Substitutions in an antibody Fv against YgiN

Our starting design was an antibody Fv that sat across a mostly helical patch of the quinol monooxygenase YgiN, from the Rhizobium/Agrobacterium group. All structures and binding effects here were computed rather than measured, and may be mistaken.

Target sequence: MIEAIFAFRAKPGKEDQLREATLAIVEPTRSEEGCIQFVVLEDTDAPGTFFIRETWRDQAALDAHFAQPYLQELVEIHKQILAEPLKQHTLKVYA

Starting design: VH: QVQLVQSGAEVKKPGASVKVSCKASGYTFSRGIVHWVRQAPGQGLEWMGYIIVKNSNAKYNEKFRGKATMTSDTSASTAYMELSSLRSDDTAVYYCARPGGPYFPFSYWGQGTTVTVSS VL: DIVMTQSPSTLSASVGDRVTITCKASQDIGKYLAWYQQKPGKAPKLLISDASKLQSGVPSRFSGSGSGTEFTLTISSLQPDDFATYFCQQYYTLPLTFGQGTKLEIK

Predicted starting complex, target first:
Amino acid sequence: MIEAIFAFRAKPGKEDQLREATLAIVEPTRSEEGCIQFVVLEDTDAPGTFFIRETWRDQAALDAHFAQPYLQELVEIHKQILAEPLKQHTLKVYA
Amino acid sequence: QVQLVQSGAEVKKPGASVKVSCKASGYTFSRGIVHWVRQAPGQGLEWMGYIIVKNSNAKYNEKFRGKATMTSDTSASTAYMELSSLRSDDTAVYYCARPGGPYFPFSYWGQGTTVTVSS
Amino acid sequence: DIVMTQSPSTLSASVGDRVTITCKASQDIGKYLAWYQQKPGKAPKLLISDASKLQSGVPSRFSGSGSGTEFTLTISSLQPDDFATYFCQQYYTLPLTFGQGTKLEIK
Repeated sequence: MIEAIFAFRAKPGKEDQLREATLAIVEPTRSEEGCIQFVVLEDTDAPGTFFIRETWRDQAALDAHFAQPYLQELVEIHKQILAEPLKQHTLKVYA
Repeated sequence: QVQLVQSGAEVKKPGASVKVSCKASGYTFSRGIVHWVRQAPGQGLEWMGYIIVKNSNAKYNEKFRGKATMTSDTSASTAYMELSSLRSDDTAVYYCARPGGPYFPFSYWGQGTTVTVSS
Repeated sequence: DIVMTQSPSTLSASVGDRVTITCKASQDIGKYLAWYQQKPGKAPKLLISDASKLQSGVPSRFSGSGSGTEFTLTISSLQPDDFATYFCQQYYTLPLTFGQGTKLEIK
């Protein structure tokens, strides 16, 4: 089980574009065999700041996700509209 | 634990071809992306392209289109790069490399394969 | 293609010195900049990603800074193991491109 949180924030004026692009990958991602959980969250106090909570069966499933054409396309969009490079937290579950 | 192990040094004559291998372990090869980078003697590093292992789709640096051919063999956990019509200026060390993630630079490198082209 | 230009090409320094190497991109690359160390006969080793993010196992005397078009790698107190060639690399857009390298030599 791989538990991860991805944190990212839009450049000023790009919040709606980032939200739309991020939501567009939800259904394809949840349809991947190794995807256990994929939840997109936006900070209510900071519009344009997003978190994705993800659970994957194993590292192979996550690697397959990163290789998907729709994710490769999203990465190119992110480079244009994210304020900072996306941050990945790979996590140990305690509770 | 990601490990990339490349084939040994090659000495070739002009006009020949060479196929360099890169065997991967410590991650699922069939779902990864492998990049190739060359370094001519005493020179800097030059990105040649990548291959998406699962579907063998490759993206080439325009400078190497027609010179390099990237392939993969999922059953052997091995990526290949073939150089055709070798010239003396193809003499270099050729590395395979893997990024740490889709947004990251090369966290993992093969040990390099020296290809020498001499008459 | 994005041209990455390093300075200096060669740097002579002594153990204990503070060393700064610069890298200039021909266009804005944000923070999509990496630094590598390479010793003779070895593959490059990733030191820093995202202009300033130190990689696991890399000594804290290494640091990176910058964004946009100008970036620096700093070694705060040079150690014998640090004599090597250093490369910057942009990963903002294809083709991926490297700086020409900075050879750090013992004085």

Residues were numbered sequentially along each chain, without an antibody scheme. Heavy Thr28 and Arg31 rested on target Ala60 and Ala64, and heavy Arg98 formed a salt bridge with target Asp63. Heavy Pro102 and Tyr103 met around target Val75, while the light chain covered target Lys79, Gln80, Glu84 and Pro85. Each variant was made from, and compared with, the best design so far, the working design.

1. The light Y92F variant's predicted affinity rose above that of the start. In CDR-L3, Tyr92 had lain against target Lys79, with a backbone hydrogen bond to it and another hydrogen bond to target Gln80. Phenylalanine kept only the packing, so perhaps tyrosine's hydroxyl had not repaid the cost of leaving water. This became the working design.

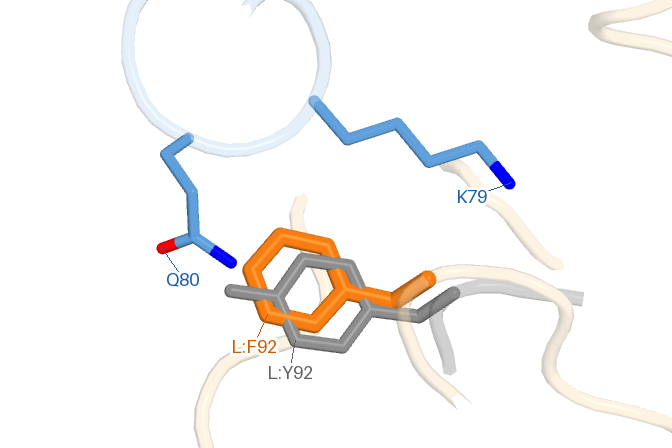
Light Y92F is shown with the old side chain gray, the new one orange, and target Lys79 and Gln80 blue. Here and below, any dashes link polar atoms that lie close in one sampled model; a bond that most other predictions lack is treated as absent in the text.

2. Heavy P102D left the working design as by far the better predicted binder. In CDR-H3, Pro102 had nestled against target Phe66 and Val75, whereas the variant could not be placed reliably. A charge probably suited that greasy surface poorly, and the loop may also have missed proline's rigidity. Proline stayed.

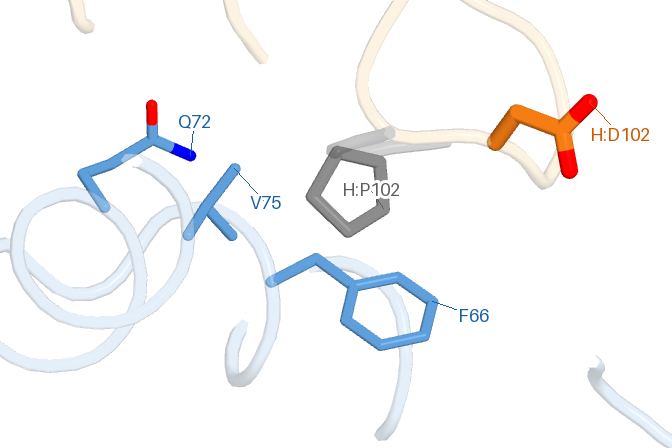
Heavy P102D is laid onto the earlier design's pose, beside target Phe66, Gln72 and Val75.

3. Against the working design, the light K31G variant roughly tied on predicted affinity. Lys31, in CDR-L1, had formed a salt bridge with target Glu84 and leaned on target Pro85; glycine only grazed the proline. The bridge apparently added little overall, as is common for charge pairs exposed to water. The variant was set aside.

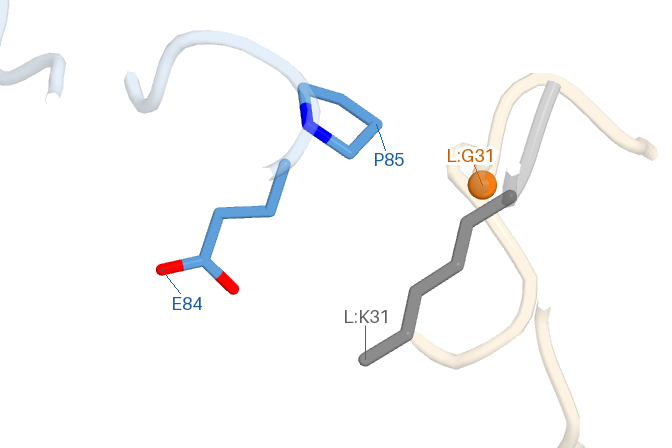
Light K31G is shown with target Glu84 and Pro85.

4. With heavy Y103L included, the binder was expected to fall far short of the working design. Tyr103, in CDR-H3, had touched target Val75, His78 and Leu86 and hydrogen-bonded to the histidine. Leucine gave no dependable binding arrangement, suggesting that hydrophobicity alone could not replace the ring's shape, reach and hydroxyl. Tyrosine was retained.

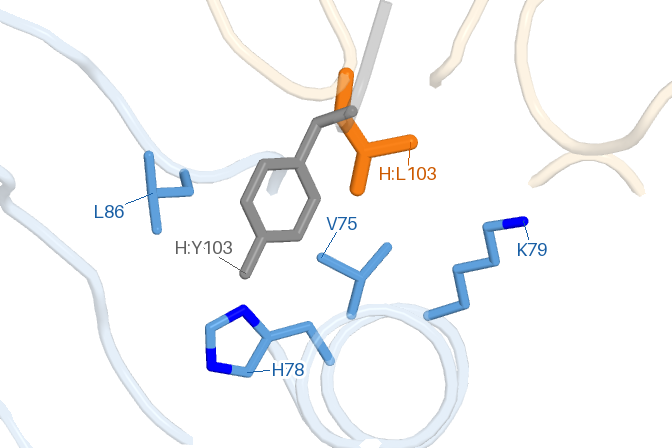
Heavy Y103L is shown among target Val75, His78, Lys79 and Leu86.

5. For the heavy R31A variant, computed affinity rose relative to the working design. Arg31, in CDR-H1, had contacted target Ala64, while alanine met both Asp63 and Ala64 on that helix. A methyl group plausibly let the loop settle closer than a long, flexible, charged side chain did. The substitution was carried forward.

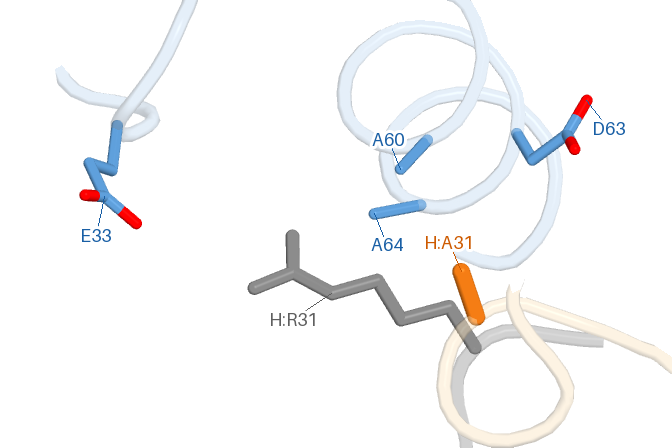
Heavy R31A is shown with target Glu33, Ala60, Asp63 and Ala64.

6. The light Y32T variant's predicted affinity sank below that of the working design. Tyr32, in CDR-L1, had spanned target Lys79 and Pro85. Threonine reached only the proline, and the antibody sat differently. The broad ring had probably helped fix the orientation by lying along the lysine, and it stayed.

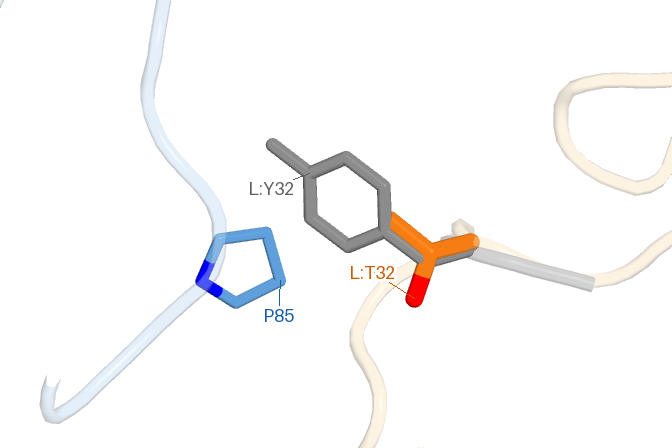
Light Y32T is shown near target Pro85, with the old binder laid onto the new pose.

7. Heavy T28V roughly matched the working design as a predicted binder. Both side chains rested on target Ala60 from CDR-H1. Threonine and valine have similar branched shapes, so the hydroxyl seemed to matter little. Threonine remained.

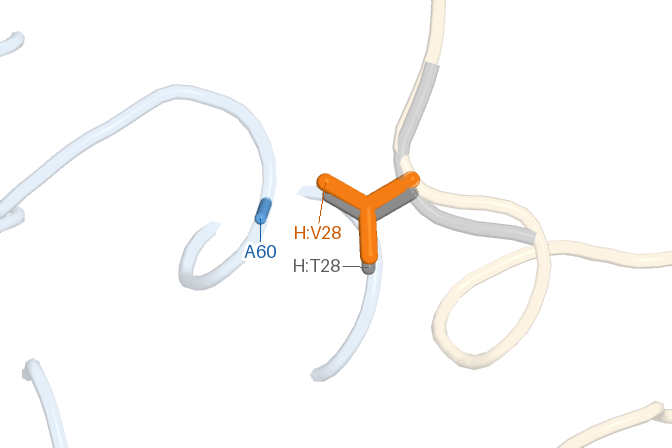
Heavy T28V is shown beside target Ala60.

8. Against the working design, the light Y32G variant lost heavily on modelled affinity and was dropped. With no side chain left to cover target Lys79 and Pro85, no convincing placement emerged. The decline from tyrosine through threonine to glycine suggested that this position needed a substantial packing surface.

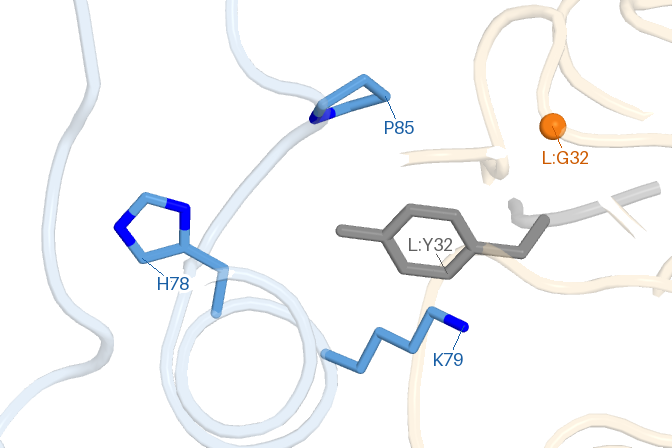
Light Y32G is shown with target His78, Lys79 and Pro85.

9. Carrying heavy I33Q, the binder was predicted to underperform the working design. Ile33, in CDR-H1, had pressed against target Ala67; glutamine gave that up and merely brushed target Gln72. A flexible polar side chain was probably a poor partner for the alanine's methyl group. Isoleucine was kept.

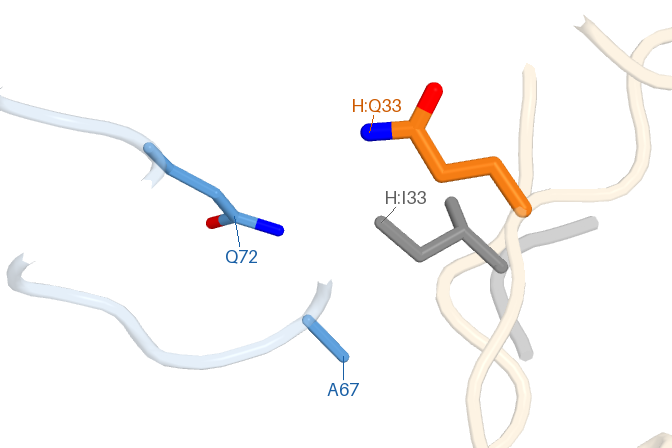
Heavy I33Q is shown with target Ala67 and Gln72.

10. For the light F92A variant, predicted affinity stayed about level with the working design. Phe92 had lain against target Lys79, while alanine only skimmed that residue and target Glu76. The ring therefore seemed dispensable, in keeping with the earlier gain having come from removing tyrosine's hydroxyl. Phenylalanine remained.

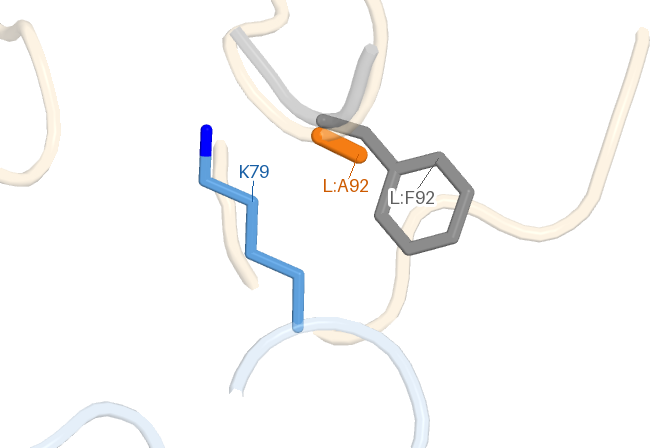
Light F92A is shown beside target Lys79.

11. Light K31G, tried again with heavy Ala31 now present, lifted predicted affinity above the working design. This time light Lys31 had touched target Pro85 without a salt bridge, so there was perhaps less to lose. Glycine again just grazed the proline. Elsewhere, target Lys79 gained packing from heavy Tyr103 and a backbone hydrogen bond from light Phe92, while heavy Thr28 and Ala31 lost touch with target Ala60 and Asp63, respectively. A small resettling toward the target lysine may have supplied the benefit. The substitution was adopted.

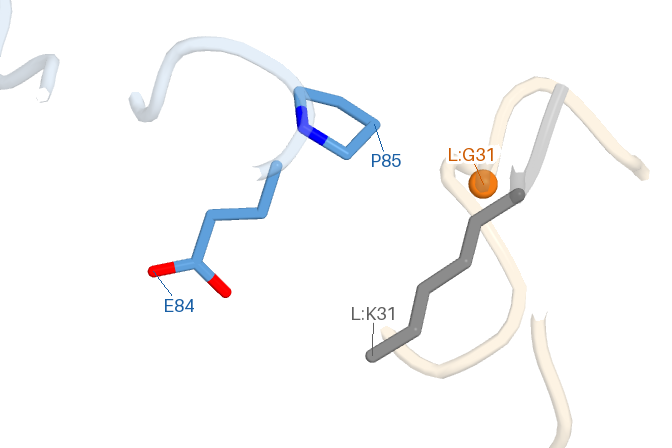
Light K31G is shown near target Glu84 and Pro85.

12. With heavy V34L/P105Y, the working design was outperformed in predicted binding, and both substitutions were kept. Neither position, in CDR-H1 and CDR-H3 respectively, touched the target consistently before or after. Heavy Tyr103, however, traded its hydrogen bond to target His78 for one to the backbone of target Leu86, and its contact with target Lys79 for one with Pro85. The pair may have reshaped the loops indirectly, but their separate contributions were unknown.

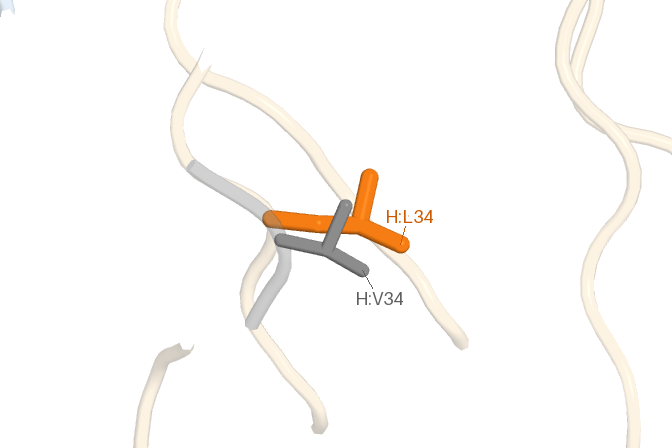
Heavy V34L is shown, with no target residue close enough to draw.

13. Against the working design, the heavy G100T variant won on predicted affinity. Both residues made only glancing contact with target Phe66, but a hydrogen bond appeared between the backbones of heavy Ala31 and target Ala64. Replacing flexible glycine may have steadied CDR-H3 and its neighbouring loop. Threonine was carried forward.

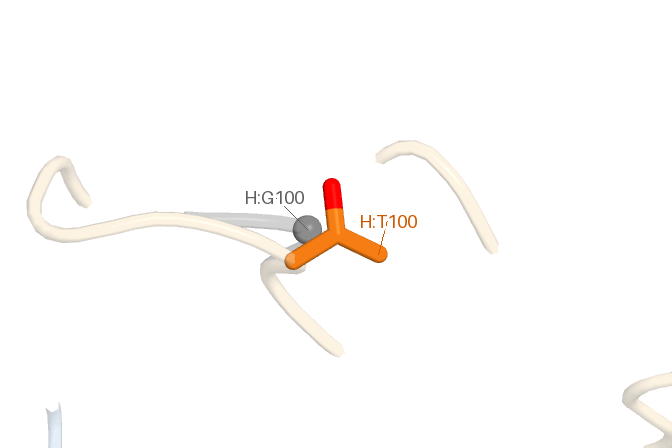
Heavy G100T is shown, with no target residue within drawing distance.

14. With light F92T included, the binder was expected to track the working design closely. Phe92's packing and backbone hydrogen bond with target Lys79 gave way to faint contact with target Glu76 and Lys79, and heavy Ala31 lost its backbone bond to target Ala64. The contacts did not explain why this cost so little. Phenylalanine stayed.

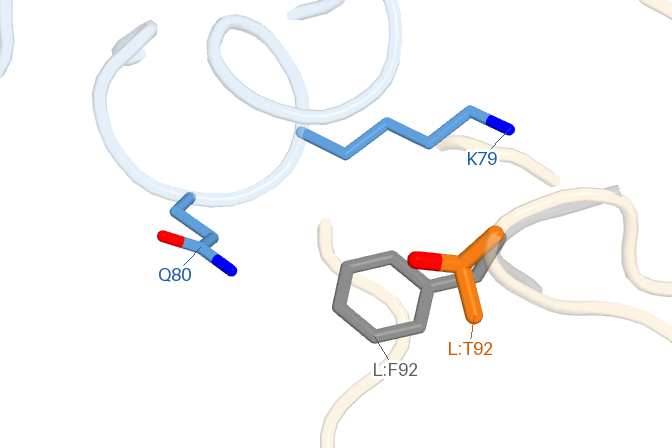
Light F92T is shown with target Lys79 and Gln80.

15. For the heavy Y27P variant, computed affinity stayed about level with the working design. In CDR-H1, Tyr27 had scarcely reached target Asp63, and proline scarcely reached target Ala60, while heavy Thr28 picked up target Gln59. The position seemed peripheral, and the substitution was not kept.

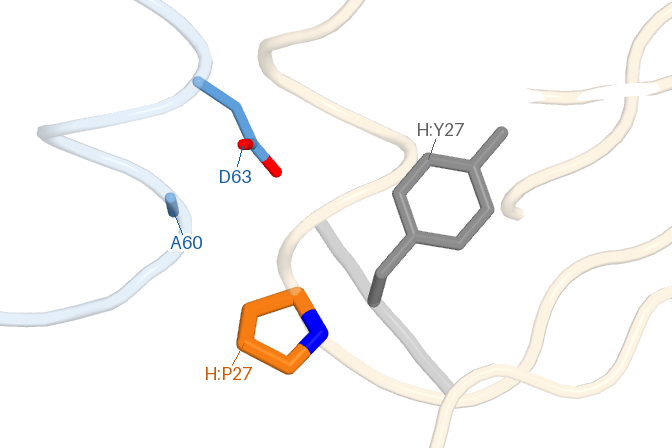
Heavy Y27P is shown with target Ala60 and Asp63.

The best design overall carried heavy R31A/V34L/G100T/P105Y and light K31G/Y92F. It was predicted to bind far better than the start, through a confidently modelled interface.

Final design: VH: QVQLVQSGAEVKKPGASVKVSCKASGYTFSAGILHWVRQAPGQGLEWMGYIIVKNSNAKYNEKFRGKATMTSDTSASTAYMELSSLRSDDTAVYYCARPTGPYFYFSYWGQGTTVTVSS VL: DIVMTQSPSTLSASVGDRVTITCKASQDIGGYLAWYQQKPGKAPKLLISDASKLQSGVPSRFSGSGSGTEFTLTISSLQPDDFATYFCQQYFTLPLTFGQGTKLEIK

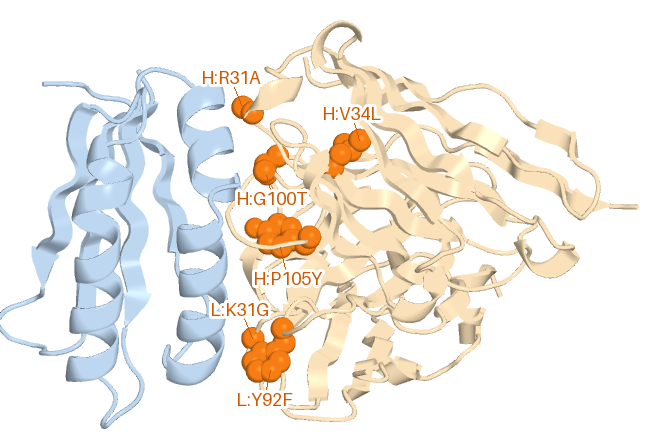
The whole final complex is shown with the target pale blue, the binder pale orange, and side chains that differ from the start as orange spheres.

So what did this target want from a binder? At the centre, the predictions favored rings: heavy Pro102 against target Phe66, heavy Tyr103 across target Val75, Pro85 and Leu86, and light Tyr32 over target Lys79 and Pro85. Heavy Arg98 paired with target Asp63, heavy Phe104 met target Gln72, light Asp50 met target Pro85, and light Tyr91 bonded through its backbone to target Lys79, though none of these four was varied.

Facing the target's helical alanines, the predictions favored nonpolar side chains, with alanine at heavy 31 and isoleucine at heavy 33. They also favored threonine at heavy 100, the heavy Leu34 and Tyr105 pair, and, once heavy Ala31 was present, glycine at light 31, all probably acting indirectly. Light 92 did better with phenylalanine than tyrosine but tolerated smaller residues, and heavy 27 and 28 accepted the substitutions tried. What the predictions argued against was aspartate at heavy 102, glutamine at heavy 33, and shrinking the tyrosine at either heavy 103 or light 32.